Q: What is the target, and where does the binder sit?

A: It is a DUF5648 domain-containing protein from Gymnopilus dilepis. The site spans strands, loops and helical segments, mixing aromatic, polar and acidic side chains. All structures and binding effects here are computed, with nothing measured.

Q: The target sequence is: MRKWIQLFAFTIVLEHLNTVLCLTIPFRRGPDTCADPSLAEVYFAGFSPSNTAHILQRMYSFVHTNTHGGDWQIQRDIFQAWGSPQEFTVPLYALLNPQTTDFIYIVSTNGNPPIADGFQALGPVANVYSTQVCGSVPLFVLAEPDAGDHWYTTLASERDDFVSLGWIDSGIAAYVLPPSSW

The starting design, a 65-residue minibinder, is: MTIVEILKILLKIAKKLNKEIDKIEKESGEGDSEAQEIIRALSKILKKVRKEYKKRFSQYILERQ

The two are predicted to dock like this:
């Protein structure tokens, strides 16, 4: 009887050790589960007078478009994130309302293009965090539906300034690395 | 008049145009040719007001940075 009890207890301990190791891994997650920040790129806000639109893109995308007839005015750096898929990140999609030339940005957590009424998915433009990890900061969204426009910022003071101008605080689109000018 | 005052006026005009278009759309059908003509005219004006707002707002943002 004691031999079987010791064998049964040892089996239970082995199963609990495997379970505890799996459970303790979540307790140790954090900075050691981060995308490589040295691979991050700067994303800028830009405005096209001819399209009457604001977008978020990397510098080379603005330059490439402008050399092919675009009129994008690069305004300032907004955040840093990854141009190619990275472990621990999710794609941030651009979507367009063609009636208002309004661009919005929504993370995809299931690999499919996000759905928003009146908007067409254009594809991923960045890879970002969906939660605040690894030194990331909120990317705030300001909406002005009467103008058909959205503004994105990591600066809480800018969010508050837009609200004072009549824009709607629409929450957090993603978690991103701070802009390089921070 | 300050740029902020101009922006607020343009937004108020856009809001009024949006409300009027929505009202006419609710009170009419697609077969009401007079209502549809008015909607098209108001929508053209709204697009111009939105363009002016976005252009001025974009310049305002650049000047504050």
């Amino acid at each position: 009887m004691r031999k079987w009890i010791q064998l049964f207890a040892f089996t239970i301990v082995l199963e609990h050790l495997n379970t505890v190791l799996c459970l303790t891994i979540p307790f140790r997650r954090g900075p050691d589960t981060c995308a490589d920040p040295s691979l991050a790129e700067v994303y800028f806000a830009g405005f096209s007078p001819s399209n009457t639109a604001h977008i978020l893109q990397r510098m080379y995308s603005f330059v490439h478009t402008n050399t092919h007839g675009g009129d994008w005015q690069i305004q300032r750096d907004i955040f840093q994130a990854w141009g190619s898929p990275q472990e621990f990140t999710v794609p941030l999609y651009a979507l367009l309302n063609p009636q208002t030339t309004d661009f919005i940005y929504i993370v995809s957590t299931n690999g499919n293009p996000p759905i928003a009424d009146g908007f067409q998915a254009l594809g991923p433009v960045a890879n970002v965090y969906s939660t605040q990890v690894c030194g990331s900061v909120p990317l705030f969204v300001l909406a002005e539906p009467d103008a058909g426009d959205h503004w994105y910022t990591t600066l809480a003071s800018e969010r508050d300034d837009f609200v004072s101008l009549g824009w709607i605080d629409s929450g957090i689109a993603a978690y991103v690395l701070p802009p390089s000018s921070w | 008049m300050t740029i902020v005052e101009i922006l607020k006026i343009l937004l108020k005009i856009a809001k009024k145009l949006n409300k009027e278009i929505d009202k006419i759309e609710k009170e009419s059908g697609e077969g009401d040719s007079e209502a549809q003509e008015i909607i098209r005219a108001l929508s053209k004006i709204l697009k111009k007001v939105r363009k002016e707002y976005k252009k001025r707002f974009s310049q305002y943002i650049l000047e504050r940075q």

Calling the best design so far the parent, what does R50N/K51W/Y53G do?

A: In the binder's second helix, R50 touches target A147 and hydrogen-bonds to the D146 backbone, K51 rests on target T52, and Y53 meets target A147 and hydrogen-bonds to W167. Predicted affinity falls sharply. No reliable pose emerges, perhaps because glycine removes an interface ring and loosens the helix, though any of the mutations could contribute.

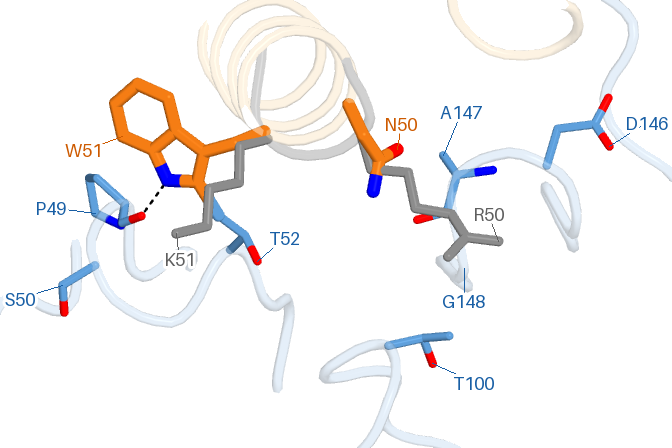
R50N and K51W near target T52, D146 and A147, with old side chains gray, new ones orange and target residues blue. Only one of the repeated predictions is pictured each time, with dashes for its possible hydrogen bonds; the description keeps to bonds found in a majority of the models.

Q: What about R56K/Q65L?

A: Binder R56 has no steady target contact, and terminal Q65 only grazes target Q75 and R76. Predicted binding is essentially unchanged, so the parent stays. Neither replacement settles against the target, suggesting little is gained or lost.

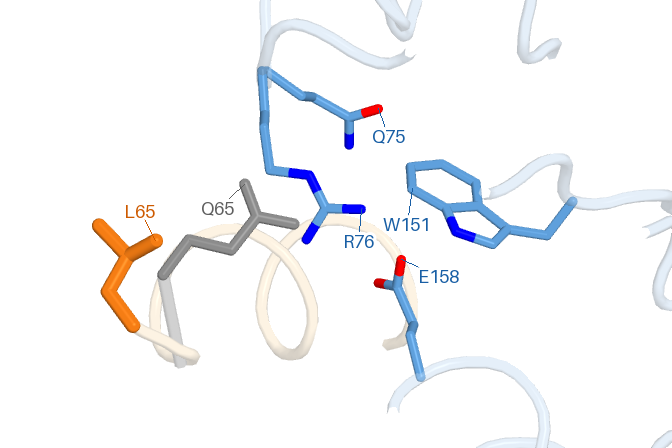
Q65L near target Q75 and R76.

Q: And K54L/K55R/F57Y?

A: Binder K54 lies against target F47, T52 and D149, hydrogen-bonding to the backbones of T52, T100, T101 and G148 and the T101 side chain. K55 touches target F47, and F57 meets target F162 and W167. The calculation strongly disfavors this mutant and cannot place it confidently. Leucine's inability to make lysine's hydrogen bonds is a likely cause.

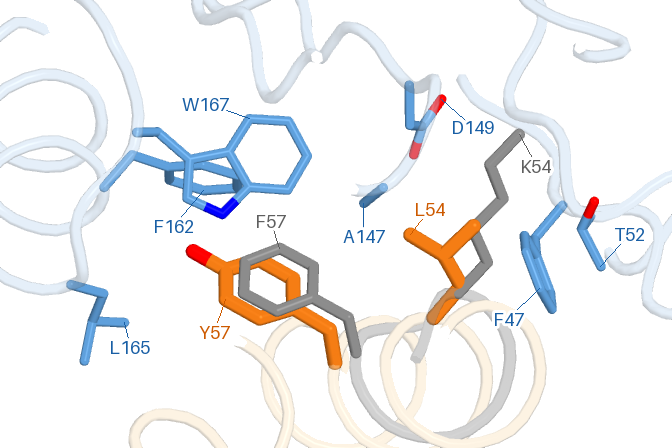
K54L and F57Y among target F47, T52, D149 and F162.

Q: How does K8E/R50H/L62I fare?

A: K8, in the binder's first helix, brushes target S164, R50 holds the target's D146 backbone, and L62 leans on target Q75. Predicted binding is greatly reduced. With no dependable pose the cause is uncertain, but histidine lacks arginine's reach, and glutamate adds negative charge near an acidic site.

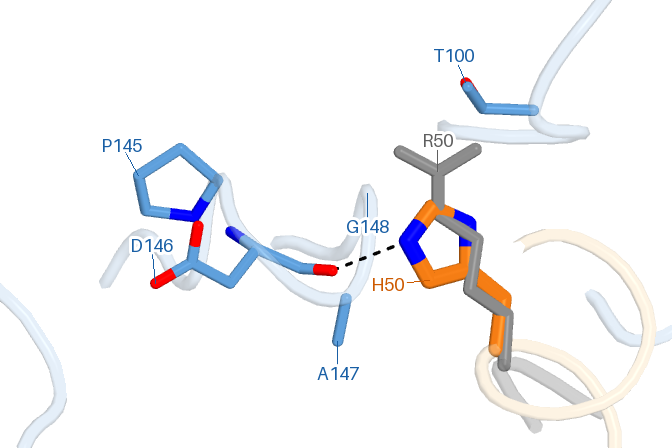
R50H beside target D146 and A147.

Q: What happens with A14N/Q65Y?

A: Binder A14 sits against target D146, while Q65 hardly engages the target. Predicted affinity falls. Y65 gains contact with target R76 and a hydrogen bond to E158, but binder R50 loses its bond to the D146 backbone. N14 still touches that aspartate, and its extra bulk may disturb the fit.

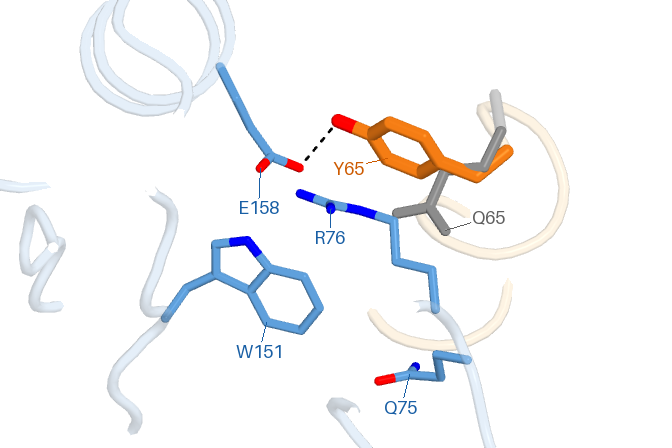
Q65Y near target R76 and E158.

Q: And R50I/K51R/K54P?

A: Binder R50 contacts target D146 and A147, K51 touches target T52, and K54 makes its cluster of hydrogen bonds. This mutant is heavily disfavored by the calculation. Its placement is unresolved; proline cannot supply those bonds and probably distorts the helix too.

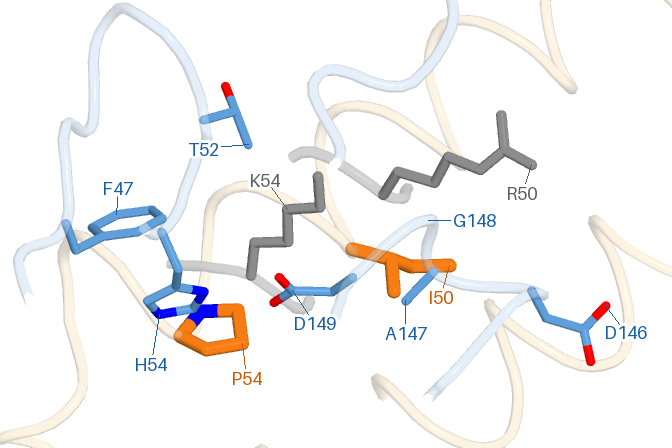
K54P and R50I, overlaid on the parent's pose, near target F47, T52 and D146.

Q: What does R64Y/Q65E do?

A: In the binder's tail, R64 skims target D161, and Q65 skims target Q75 and R76. Predicted binding stays about level, and the parent is retained. Y64 touches target E158 and hydrogen-bonds to D161, while E65 forms a salt bridge with target R76. Such contacts may barely repay the cost of ordering a tail and displacing water.

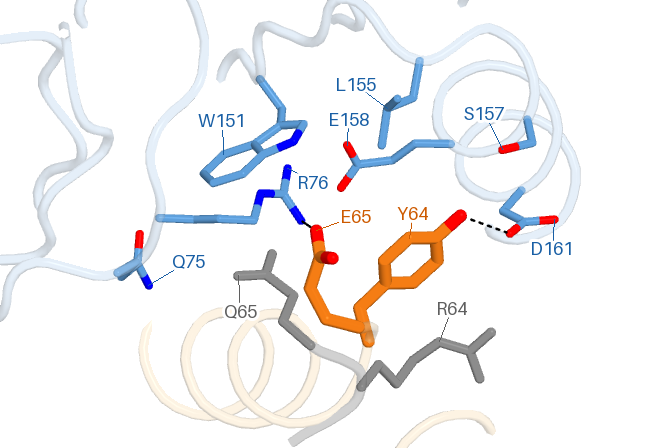
R64Y and Q65E beside target R76, E158 and D161.

Q: How about Y53T/K54L/I61L?

A: Binder Y53 rests on target A147 and W167, K54 bonds to the target backbone, and I61 contacts target W151 and F162. Predicted affinity drops steeply, leaving no trustworthy pose. Replacing K54 is again a suspect, though losing the Y53 ring could matter as much.

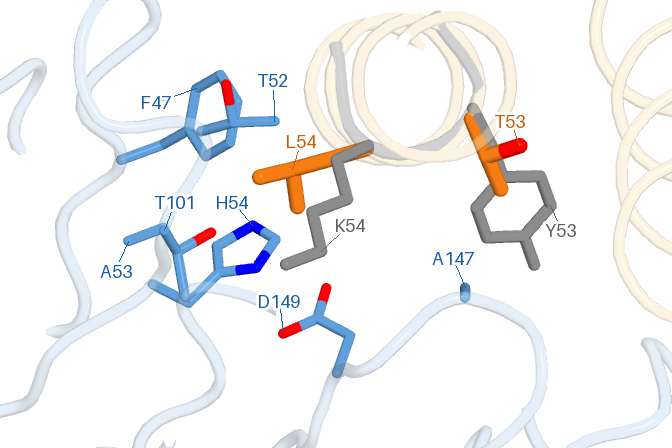
K54L and Y53T, superimposed on the parent's pose, near target F47, A147 and D149.

Q: And K51Q/I61V/L62N?

A: Binder K51 touches target T52, I61 meets target W151 and F162, and L62 lies against target Q75. Predicted binding is improved, making this the parent. Q51 keeps the T52 contact, V61 keeps W151, and N62 now hydrogen-bonds to Q75. Pairing two amides plausibly suits this polar spot better than leucine does, although that mutation is not isolated.

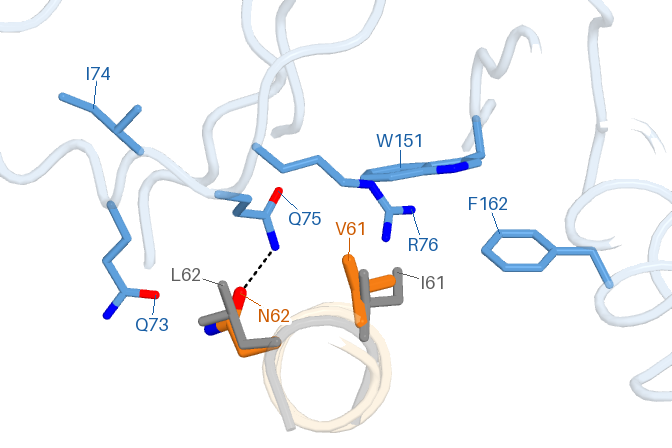
I61V and L62N near target Q75, W151 and F162.

Q: From that parent, what does R50I/S58M do?

A: Binder R50 bonds to the target's D146 backbone, while S58 touches target F47 and hydrogen-bonds to Q75. The calculation disfavors the pair. I50 still touches target A147 and M58 spreads over target F47, H54 and W151, but both hydrogen bonds vanish, as do those from binder K54 to the target's T100 and T101 backbones. Extra nonpolar contact apparently fails to compensate.

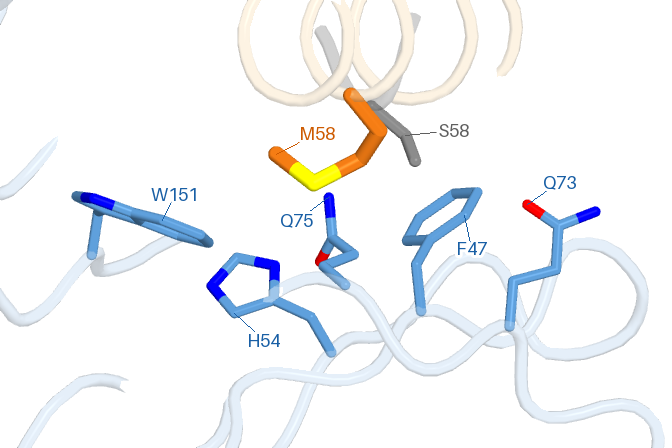
S58M among target F47, H54, Q75 and W151.

Q: What about L11V/S58G?

A: Binder L11 rests on target E144, and S58 contacts target F47 and Q75. Predicted affinity falls. V11 retains its contact and G58 bonds to Q75 through its backbone, but no longer touches F47. Binder N18 also loses a bond to the target's D146 backbone. Glycine may cost both packing and helix stability.

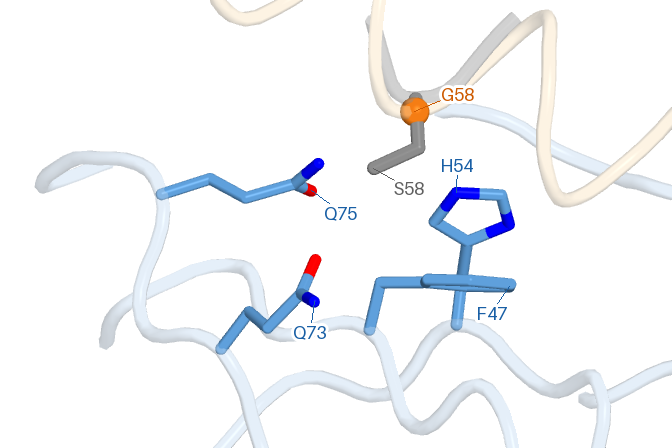
S58G near target F47 and Q75.

Q: And Y53E/S58I?

A: Binder Y53 hydrogen-bonds to target W167, and S58 to target Q75. Predicted binding is much reduced, with no convincing pose. Glutamate may be repelled by nearby target E144, and branched isoleucine may crowd the space serine occupies.

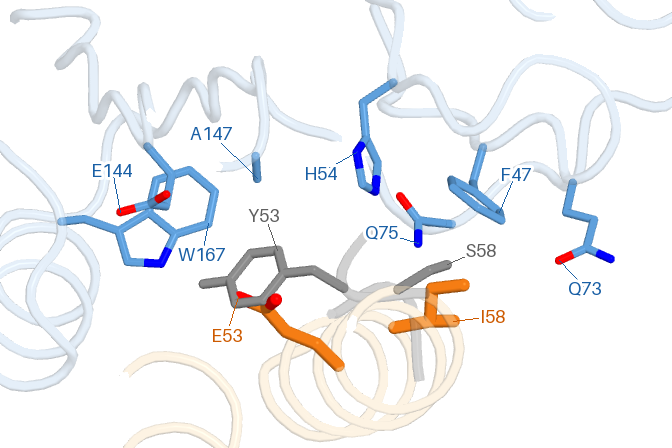
S58I and Y53E near target F47, Q75, E144 and W167.

Q: How does Y53K/V61A turn out?

A: Binder Y53 lies against target A147 and W167, and V61 against target W151. There is a large fall in predicted affinity. A61 still reaches W151, but K53 keeps only A147, and binder K54 loses contact with target F47. Losing both packing and a hydrogen bond at W167 is a likely cause, consistent with the other Y53 replacements.

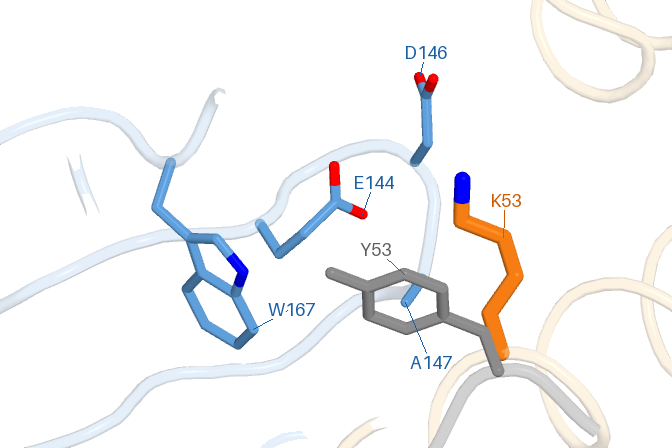
Y53K beside target A147 and W167.

Q: What happens with K15R/N18M/F57Y?

A: In the parent, K15 touches target D146, N18 hydrogen-bonds to it, and F57 contacts target H54, F162 and W167. Predicted affinity rises, and this becomes the parent. R15 forms a salt bridge with D146, and M18 rests against it. Y57 keeps the ring contacts and adds hydrogen bonds to target H54 and D149, so its hydroxyl seems suited to the aromatic patch's polar edge. F57Y also appears in the disfavored K54L/K55R/F57Y, where its companions probably mask any benefit.

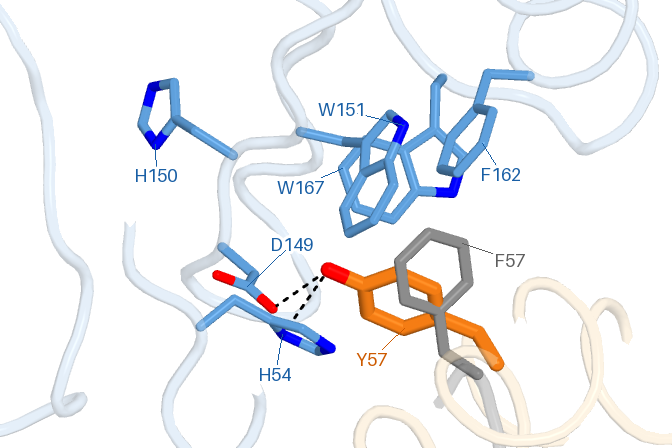
F57Y among target H54, D149, F162 and W167.

Q: And L7M/Q51H?

A: Binder L7 only brushes target L165, and Q51 rests on target T52. The calculation favors this mutant, which is carried forward. M7 remains marginal, whereas H51 contacts target P49 and T52, hydrogen-bonding to T52 and the P49 backbone. Binder Y60 also gains a bond to target D161. The contacts point to histidine, a ring that can donate and accept hydrogen bonds, though M7 may contribute.

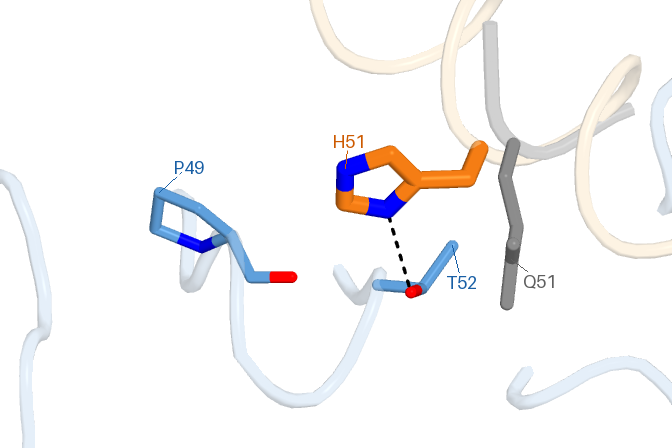
Q51H beside target P49 and T52.

Q: What does L11V/Y57H do?

A: Binder L11 now touches target E144, D146 and A147, while Y57 bonds to target H54 and D149. Predicted binding is reduced. V11 loses A147, and H57 meets target W151, F162 and W167 but makes neither hydrogen bond. Both replacements may simply be too short.

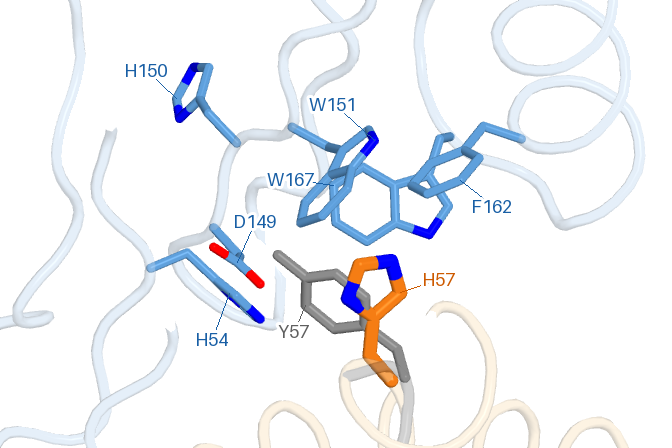
Y57H near target H54, D149, W151 and F162.

Q: And R50N/Y60T?

A: Binder R50 bonds to the target's D146 backbone, and Y60 rests on target L165 while bonding to D161. The calculation disfavors this mutant by a wide margin. No pose is dependable, but the shorter side chains probably cannot reach those partners.

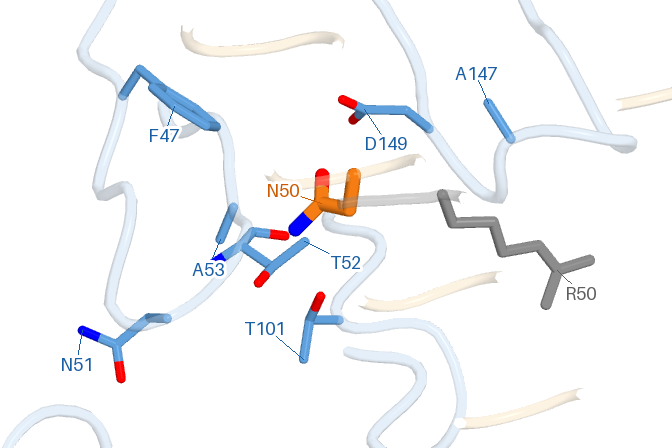
R50N, overlaid on the parent's pose, with target T52, T101, A147 and D149.

Q: Which design is best overall?

A: The one carrying L7M/K15R/N18M/K51H/F57Y/I61V/L62N. Its predicted binding is greatly improved over the start, and its interface is modelled with confidence. Its sequence is: MTIVEIMKILLKIARKLMKEIDKIEKESGEGDSEAQEIIRALSKILKKVRHEYKKRYSQYVNERQ

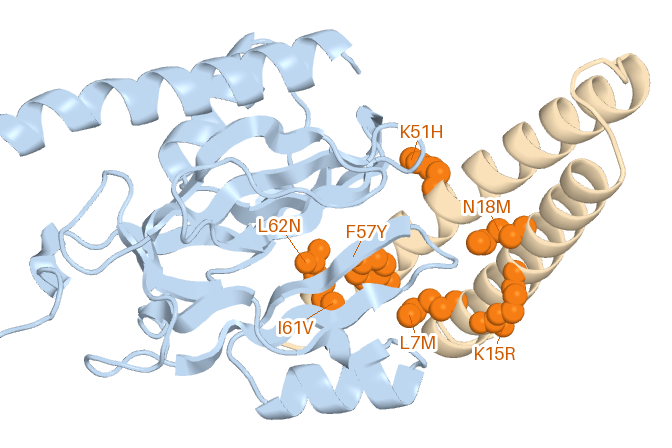
The final complex, with the target pale blue, the binder pale orange and side chains that differ from the start as orange spheres.

Q: What does this target want from a binder?

A: The predictions favor an interface carried by the second helix, though the mutations come in groups, so individual roles are inferred. Long, positive side chains at K54 and R50 bond to the target backbone. Tyrosines at binder 53, 57 and 60 combine packing with hydrogen bonds: Y53 to target W167, Y57 to target H54 and D149, and Y60 to target D161.

Around these, the calculation favors binder H51 beside target P49 and T52, small polar S58 and N62 facing target Q75, and compact, nonpolar V61 against target W151. From the first helix, L11, R15 and M18 cover the target's D146 loop with nonpolar contact and a salt bridge.

The predictions argue against replacing binder R50, Y53 or K54, putting bulky nonpolar residues at 58, or introducing glycine or proline into the second helix. Extra contacts from the tail alone bring no clear predicted gain.